Interviewer: The target is a WXG100 family type VII secretion target from an unclassified Clostridium, possibly just one domain: MSIKYLDTERMSETVQTFKNEISNFEKTKLDIERATNDLLKDWVGKGRNSFEKKYKLLYGQLKDIEESLEEFYEALVESQSSYYDADEAFAKKINM

The starting design is an 83-residue minibinder: DDKTIRLFTNLVVAFVPRGFPREYLRNLLAFVVAYFDEGGLEKFMEELREQLKDEGLEDSMEEIEEIYEEAVEEDEEEEEEED

Predicted structure:
């Protein structure tokens, strides 16, 4: 593989793998939310407020991580698209 | 249960190789400490240790155990406070 074409193919595989990891992270976040809501549904008494406070911190953190991963994913896609656009524009210029 | 334990261990393992801030791991472990009873926590730590070993991240276990112990101390302090 040339350096130019290797980067393109490897970027595509990396982007897809990263997207799959984001999907898995989101699924885990939702499963934890479901399990936690089930626990809180019937919980009355000592420790509930402290536990719910910890959950709110965790959920906020998971959202921040997910948002950061999505922003990074968008940057990867944009870099890939920018590379393809530049290569295509160059090819059109030559053919004129 | 075992399914829920695996959800949390998978999440910890996802944090470690990505180099997320120590505070995020602390918050996760603090929630885990509050979520499970003592028997569940023992199973969680055993499963986590095994998963980290399988992933080649065994060196991270010492730091994780330190953060875990900090979370246990914080949880005990909160239990002593009455609202």
């Amino acid at each position: 593989m040339s350096i130019k074409y290797l980067d393109t193919e490897r970027m595509s595989e990396t982007v897809q793998t990263f997207k799959n990891e984001i999907s898995n992270f989101e699924k885990t976040k939702l499963d934890i939310e479901r399990a936690t809501n089930d626990l809180l549904k019937d919980w009355v008494g000592k420790g509930r407020n402290s536990f719910e406070k910890k959950y709110k911190l965790l959920y906020g953190q998971l959202k921040d991580i997910e948002e950061s991963l999505e922003e990074f994913y968008e940057a990867l896609v944009e870099s890939q698209s920018s590379y393809y656009d530049a290569d295509e524009a160059f090819a059109k210029k030559i053919n004129m | 249960d075992d399914k829920t334990i695996r959800l949390f261990t998978n999440l910890v393992v996802a944090f470690v190789p990505r180099g997320f801030p120590r505070e995020y791991l602390r918050n996760l472990l603090a929630f885990v400490v509050a979520y499970f009873d003592e028997g569940g926590l023992e199973k969680f730590m055993e499963e986590l240790r095994e998963q980290l070993k399988d992933e080649g991240l065994e060196d991270s276990m010492e730091e994780i155990e330190e953060i875990y112990e900090e979370a246990v101390e914080e949880d005990e302090e909160e239990e002593e406070e009455e609202d």

What is the site like?

Designer: It is mostly helical, with hydrophobic target residues such as F25, I32, F51, L58 and I65 among polar ones such as K54, Q61 and D64. Every structure and binding effect here is computed, not measured.

Interviewer: The starting design has no reliable pose, so no contacts to cite. How does predicted affinity change with binder substitutions P17R in helix 1 and E23D in helix 2?

Designer: It rises, making this the best design so far. R17 makes no lasting contact and D23 only grazes target Q61. Removing proline may help the helix, but the effects are inseparable.

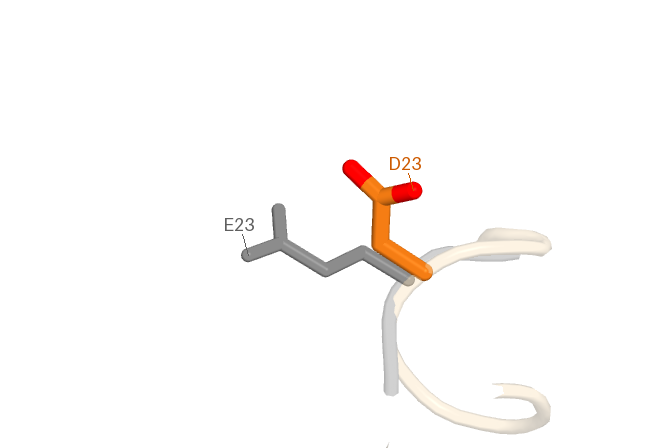
E23D, with no target residue near enough to draw; close-ups show old side chains in gray, new ones in orange and target residues in blue. In every panel, a dashed line is a polar contact in that particular model; the text counts only contacts that most of the models share.

Interviewer: Binder R18, in helix 1, packs against target F18 and forms a salt bridge with E21. Does R18F reduce affinity?

Designer: No, predicted affinity increases, and we keep it. The ring meets target F18, E21 and L69, while binder F31 gains target T36. Hydrophobic packing apparently outweighs the salt bridge.

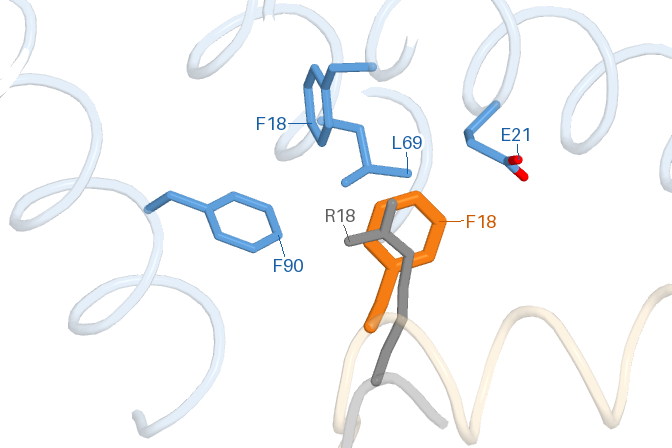
R18F with target F18, E21, L69 and F90.

Interviewer: Would L7F with F18I leave binding unaffected? Binder L7, also in helix 1, lies against target D31 and I32, and F18 has those new contacts.

Designer: No, predicted binding drops sharply, leaving no credible pose. Position 7 may be crowded, or isoleucine may lack the ring's reach.

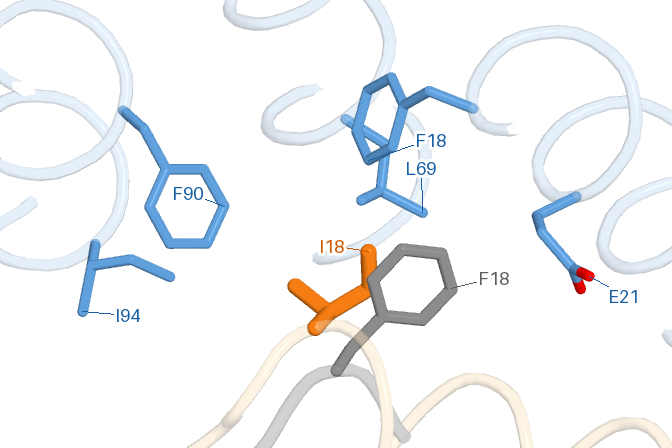
F18I with target F18, E21, L69, F90 and I94.

Interviewer: Binder loop residue F20 packs against target I65, and E82 in helix 4 hydrogen-bonds with target K46 and G47. What do F20A and E82L do to the bound state?

Designer: It is greatly stabilised in the model, and both stay. Each new residue merely brushes the old partners, and binder D75 loses its salt bridge to target K54. However, binder A14 gains target F25, and Y24 hydrogen-bonds to target D64. Perhaps the helices now seat better.

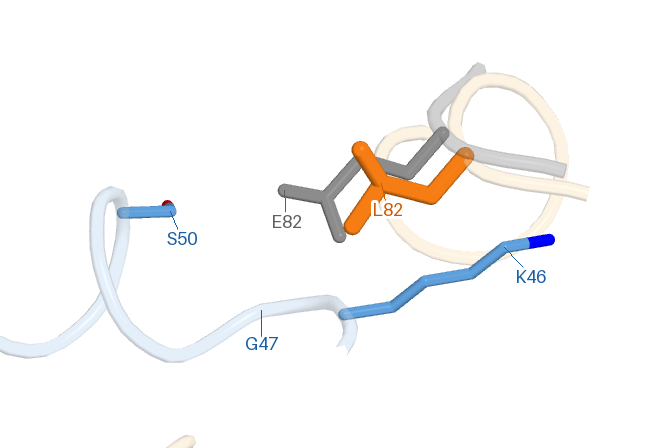
E82L with target K46, G47 and S50.

Interviewer: Binder F8, in helix 1, touches target I32; N27, in helix 2, touches L57 and Q61. Do F8Y and N27T compromise binding?

Designer: Yes, severely, according to the prediction. Y8 retains I32, while T27 keeps both partners and adds target L58 and a hydrogen bond to Q61. The contacts don't explain the loss.

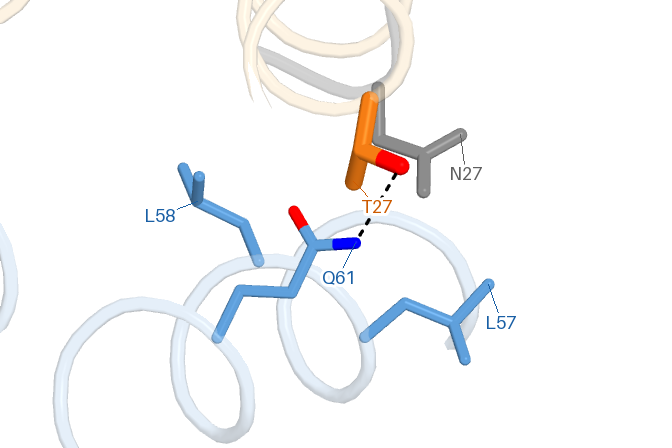
N27T with target L57, L58 and Q61.

Interviewer: Return to the best design so far. Describe the effect of N27Q with E78L, where binder E78, in helix 4, hydrogen-bonds to target S50 and forms a salt bridge with K54.

Designer: Predicted affinity falls. The pose shifts, Q27 keeps only Q61, and L78 has no stable partner. Binder D75 picks up K54, seemingly without compensating.

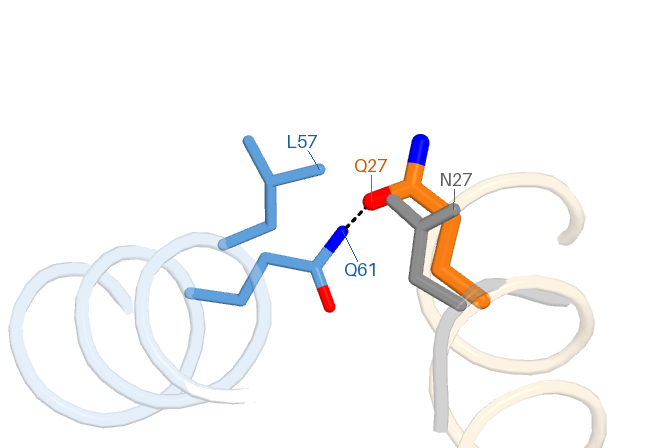
N27Q with target L57 and Q61.

Interviewer: Do F8W and L11N reduce affinity? Binder F8 touches target I32, and L11, in the same helix, sits among F25, T28, I32 and L62.

Designer: Yes, predicted affinity plunges, and no dependable pose remains. A polar amide probably suits that greasy pocket poorly, though tryptophan's bulk could contribute.

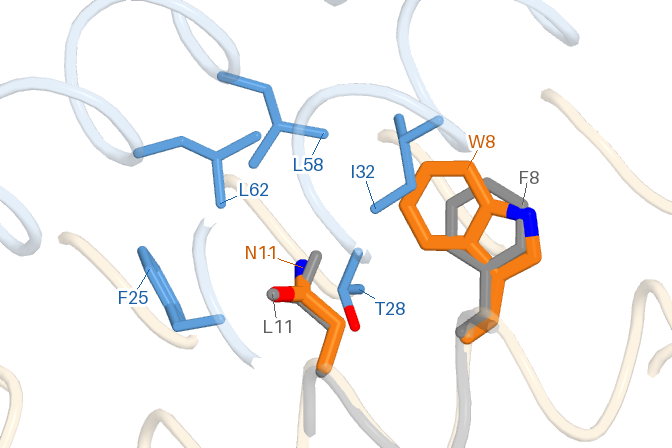
L11N and F8W with target F25, T28, I32, L58 and L62.

Interviewer: Would D23N with E78L leave binding unchanged? Binder D23 grazes target Q61, while E78 holds S50 and K54.

Designer: No, binding is expected to drop. N23 still grazes Q61, and L78 hardly reaches S50 or K54. Both E78L mutants decline, suggesting that the acid's polar bonds matter.

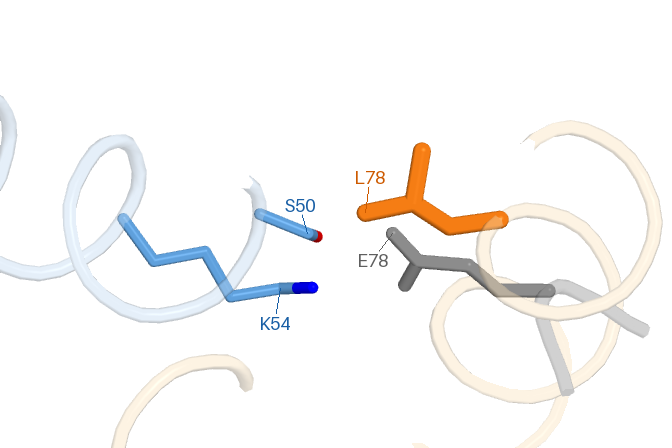
E78L with target S50 and K54.

Interviewer: How do F8Y and L28F affect the bound state? Binder F8 rests on target I32, and L28, in helix 2, on L58.

Designer: The modelled complex is strongly destabilised. Both contacts persist and binder A34 gains target K54, but A14 loses target F25, and F31 loses T36 and K54. The larger side chains may push their neighbours away.

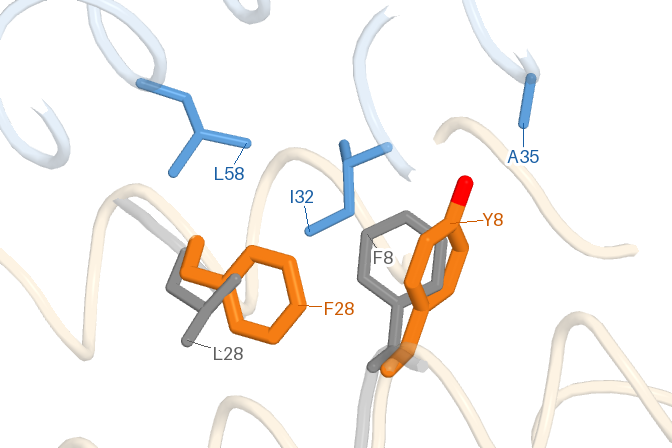
F8Y and L28F with target I32, A35 and L58.

Interviewer: Binder F15, in helix 1, packs against target F25, L62 and I65, and L28 against L58. Tell me if F15V with L28W compromises binding.

Designer: It does, heavily, in the prediction, and the pose becomes uncertain. Valine could leave a cavity, and tryptophan could overfill its space.

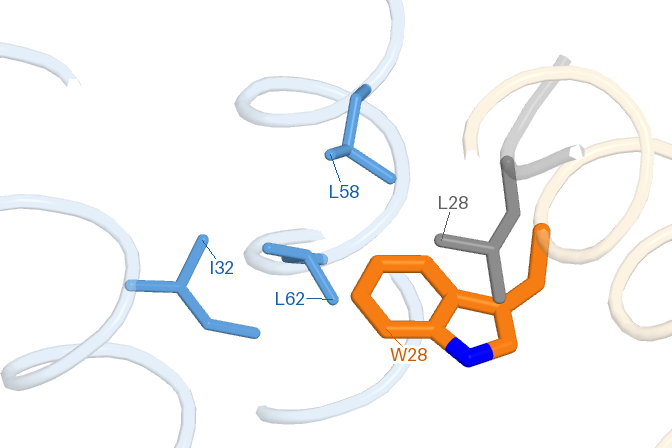
L28W with target I32, L58 and L62.

Interviewer: In helix 2, binder F31 contacts target T36, F51, K54, Y55 and L58, and Y35 contacts L39 and F51. What follows from F31Y with Y35H?

Designer: Predicted affinity falls steeply, although every partner remains and Y31 adds a hydrogen bond to T36. The contacts give no explanation; possibly burying more polar groups is costly.

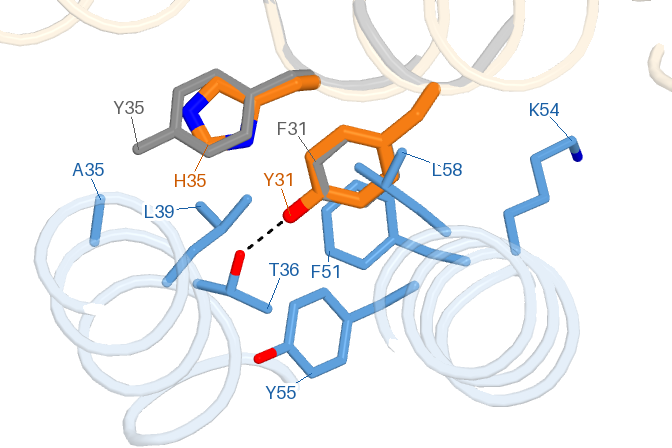
F31Y and Y35H with target A35, T36, L39, F51, K54, Y55 and L58.

Interviewer: Do F8L and E78Y reduce affinity, given binder F8's contact with target I32 and E78's bonds to S50 and K54?

Designer: Yes, the computed decrease is large. L8 keeps I32, but Y78 finds no steady partner, binder L7 loses target I32, and F31 loses K54. Losing the acid again probably contributes, as may the smaller residue at 8.

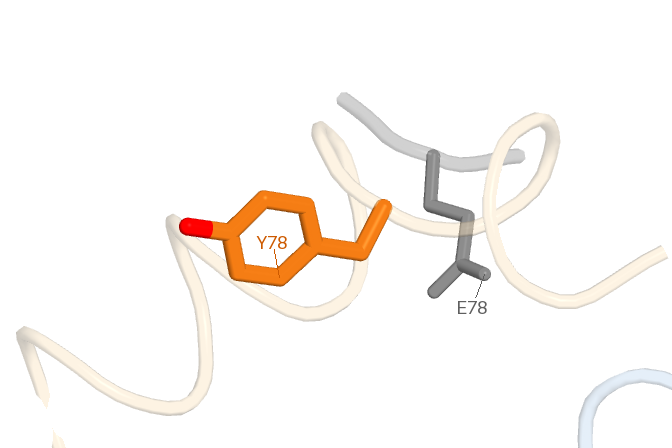
E78Y, with the old binder laid onto the new pose and no target residue near enough to draw.

Interviewer: Binder Y24, in helix 2, packs against target Q61 and I65 and hydrogen-bonds to D64; N27 touches L57 and Q61. Would Y24T with N27W leave binding unaffected?

Designer: No, predicted binding drops drastically, with no trustworthy pose. Threonine is probably too short to replace tyrosine, and tryptophan may not fit.

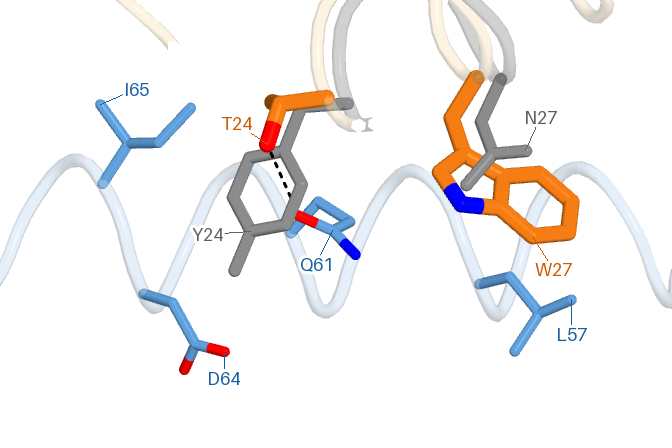
Y24T and N27W with target L57, Q61, D64 and I65.

Interviewer: How would you characterise the bound state with L7Y and F31L? Binder L7 meets target D31 and I32, and F31 occupies the patch from T36 to L58.

Designer: It is much less stable in the model. Y7 keeps both partners, while L31 loses only T36. Leucine may underfill that patch, though both mutants with a ring at 7 also fare badly.

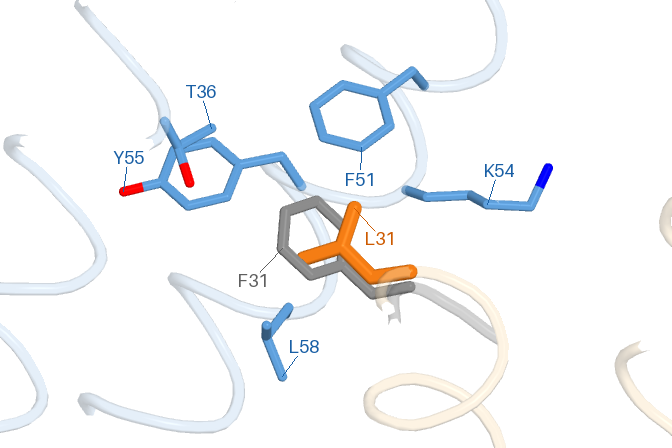
F31L with target T36, F51, K54, Y55 and L58.

Interviewer: Does F8Y with F15V compromise binding? These binder rings cover target I32 and the F25, L62 and I65 cluster, respectively.

Designer: Yes, predicted binding is far weaker, without a convincing pose. Each substitution has appeared in a poor mutant before, so either could be responsible.

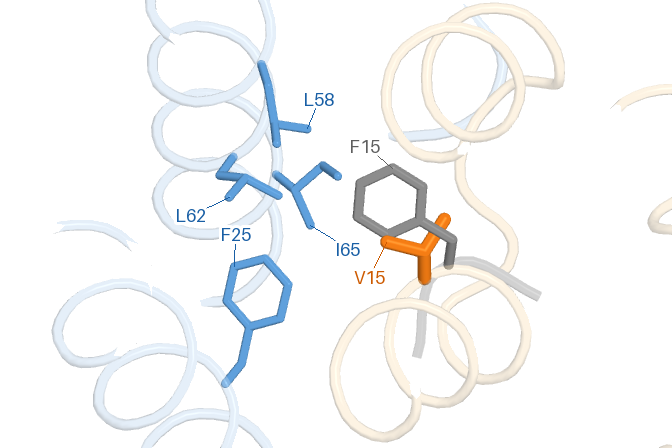
F15V with target F25, L58, L62 and I65.

Interviewer: Binder D1, at the chain's start, has no stable contact, and A30, in helix 2, just reaches target K54. Describe the effect of D1S with A30L.

Designer: Predicted affinity rises, and both are kept. S1 remains unengaged, while L30 packs against K54, plausibly along lysine's hydrocarbon stem. Neither substitution is tested alone.

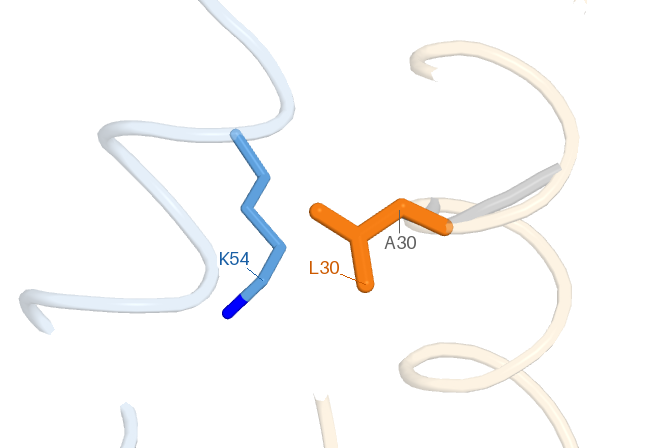
A30L with target K54.

Interviewer: Which design is best overall?

Designer: That mutant, carrying D1S, P17R, R18F, F20A, E23D, A30L and E82L. It has a confident modelled interface and far better predicted binding than the start: SDKTIRLFTNLVVAFVRFGAPRDYLRNLLLFVVAYFDEGGLEKFMEELREQLKDEGLEDSMEEIEEIYEEAVEEDEEEEEELD

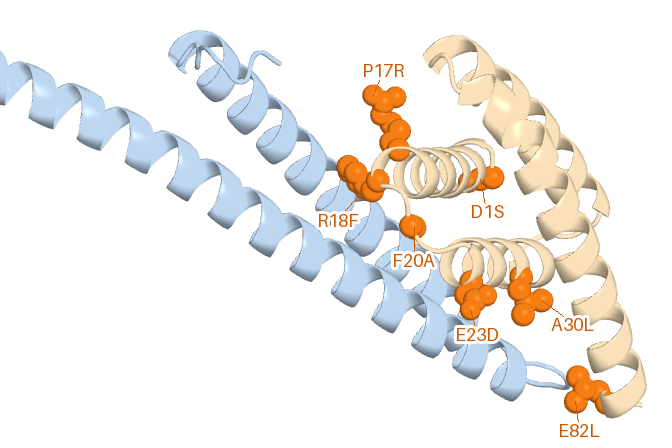
The final complex, with the target pale blue, the binder pale orange and side chains that differ from the start as orange spheres.

Interviewer: What does this target want from a binder?

Designer: The predictions favor two largely hydrophobic helices. In the first, binder L7, F8, L11, A14 and F15 cover the surface around target F25, I32 and L62, and phenylalanine at 18 reaches L69. In the second, binder L28, F31, A34 and Y35 cover the region around target F51 and L58, with leucine at 30 against K54. Polar support comes from binder Y24 bonding to target D64, N27 beside Q61, and an acid at 78 for S50 and K54.

They disfavor rings at binder 7 or 28, replacing F8 or N27, shrinking F15, Y24 or F31, adding polarity at 11, 31 or 35, and removing the acid at 78. Those warnings all rest on paired substitutions, so individual blame is uncertain. Only R18F is tested alone.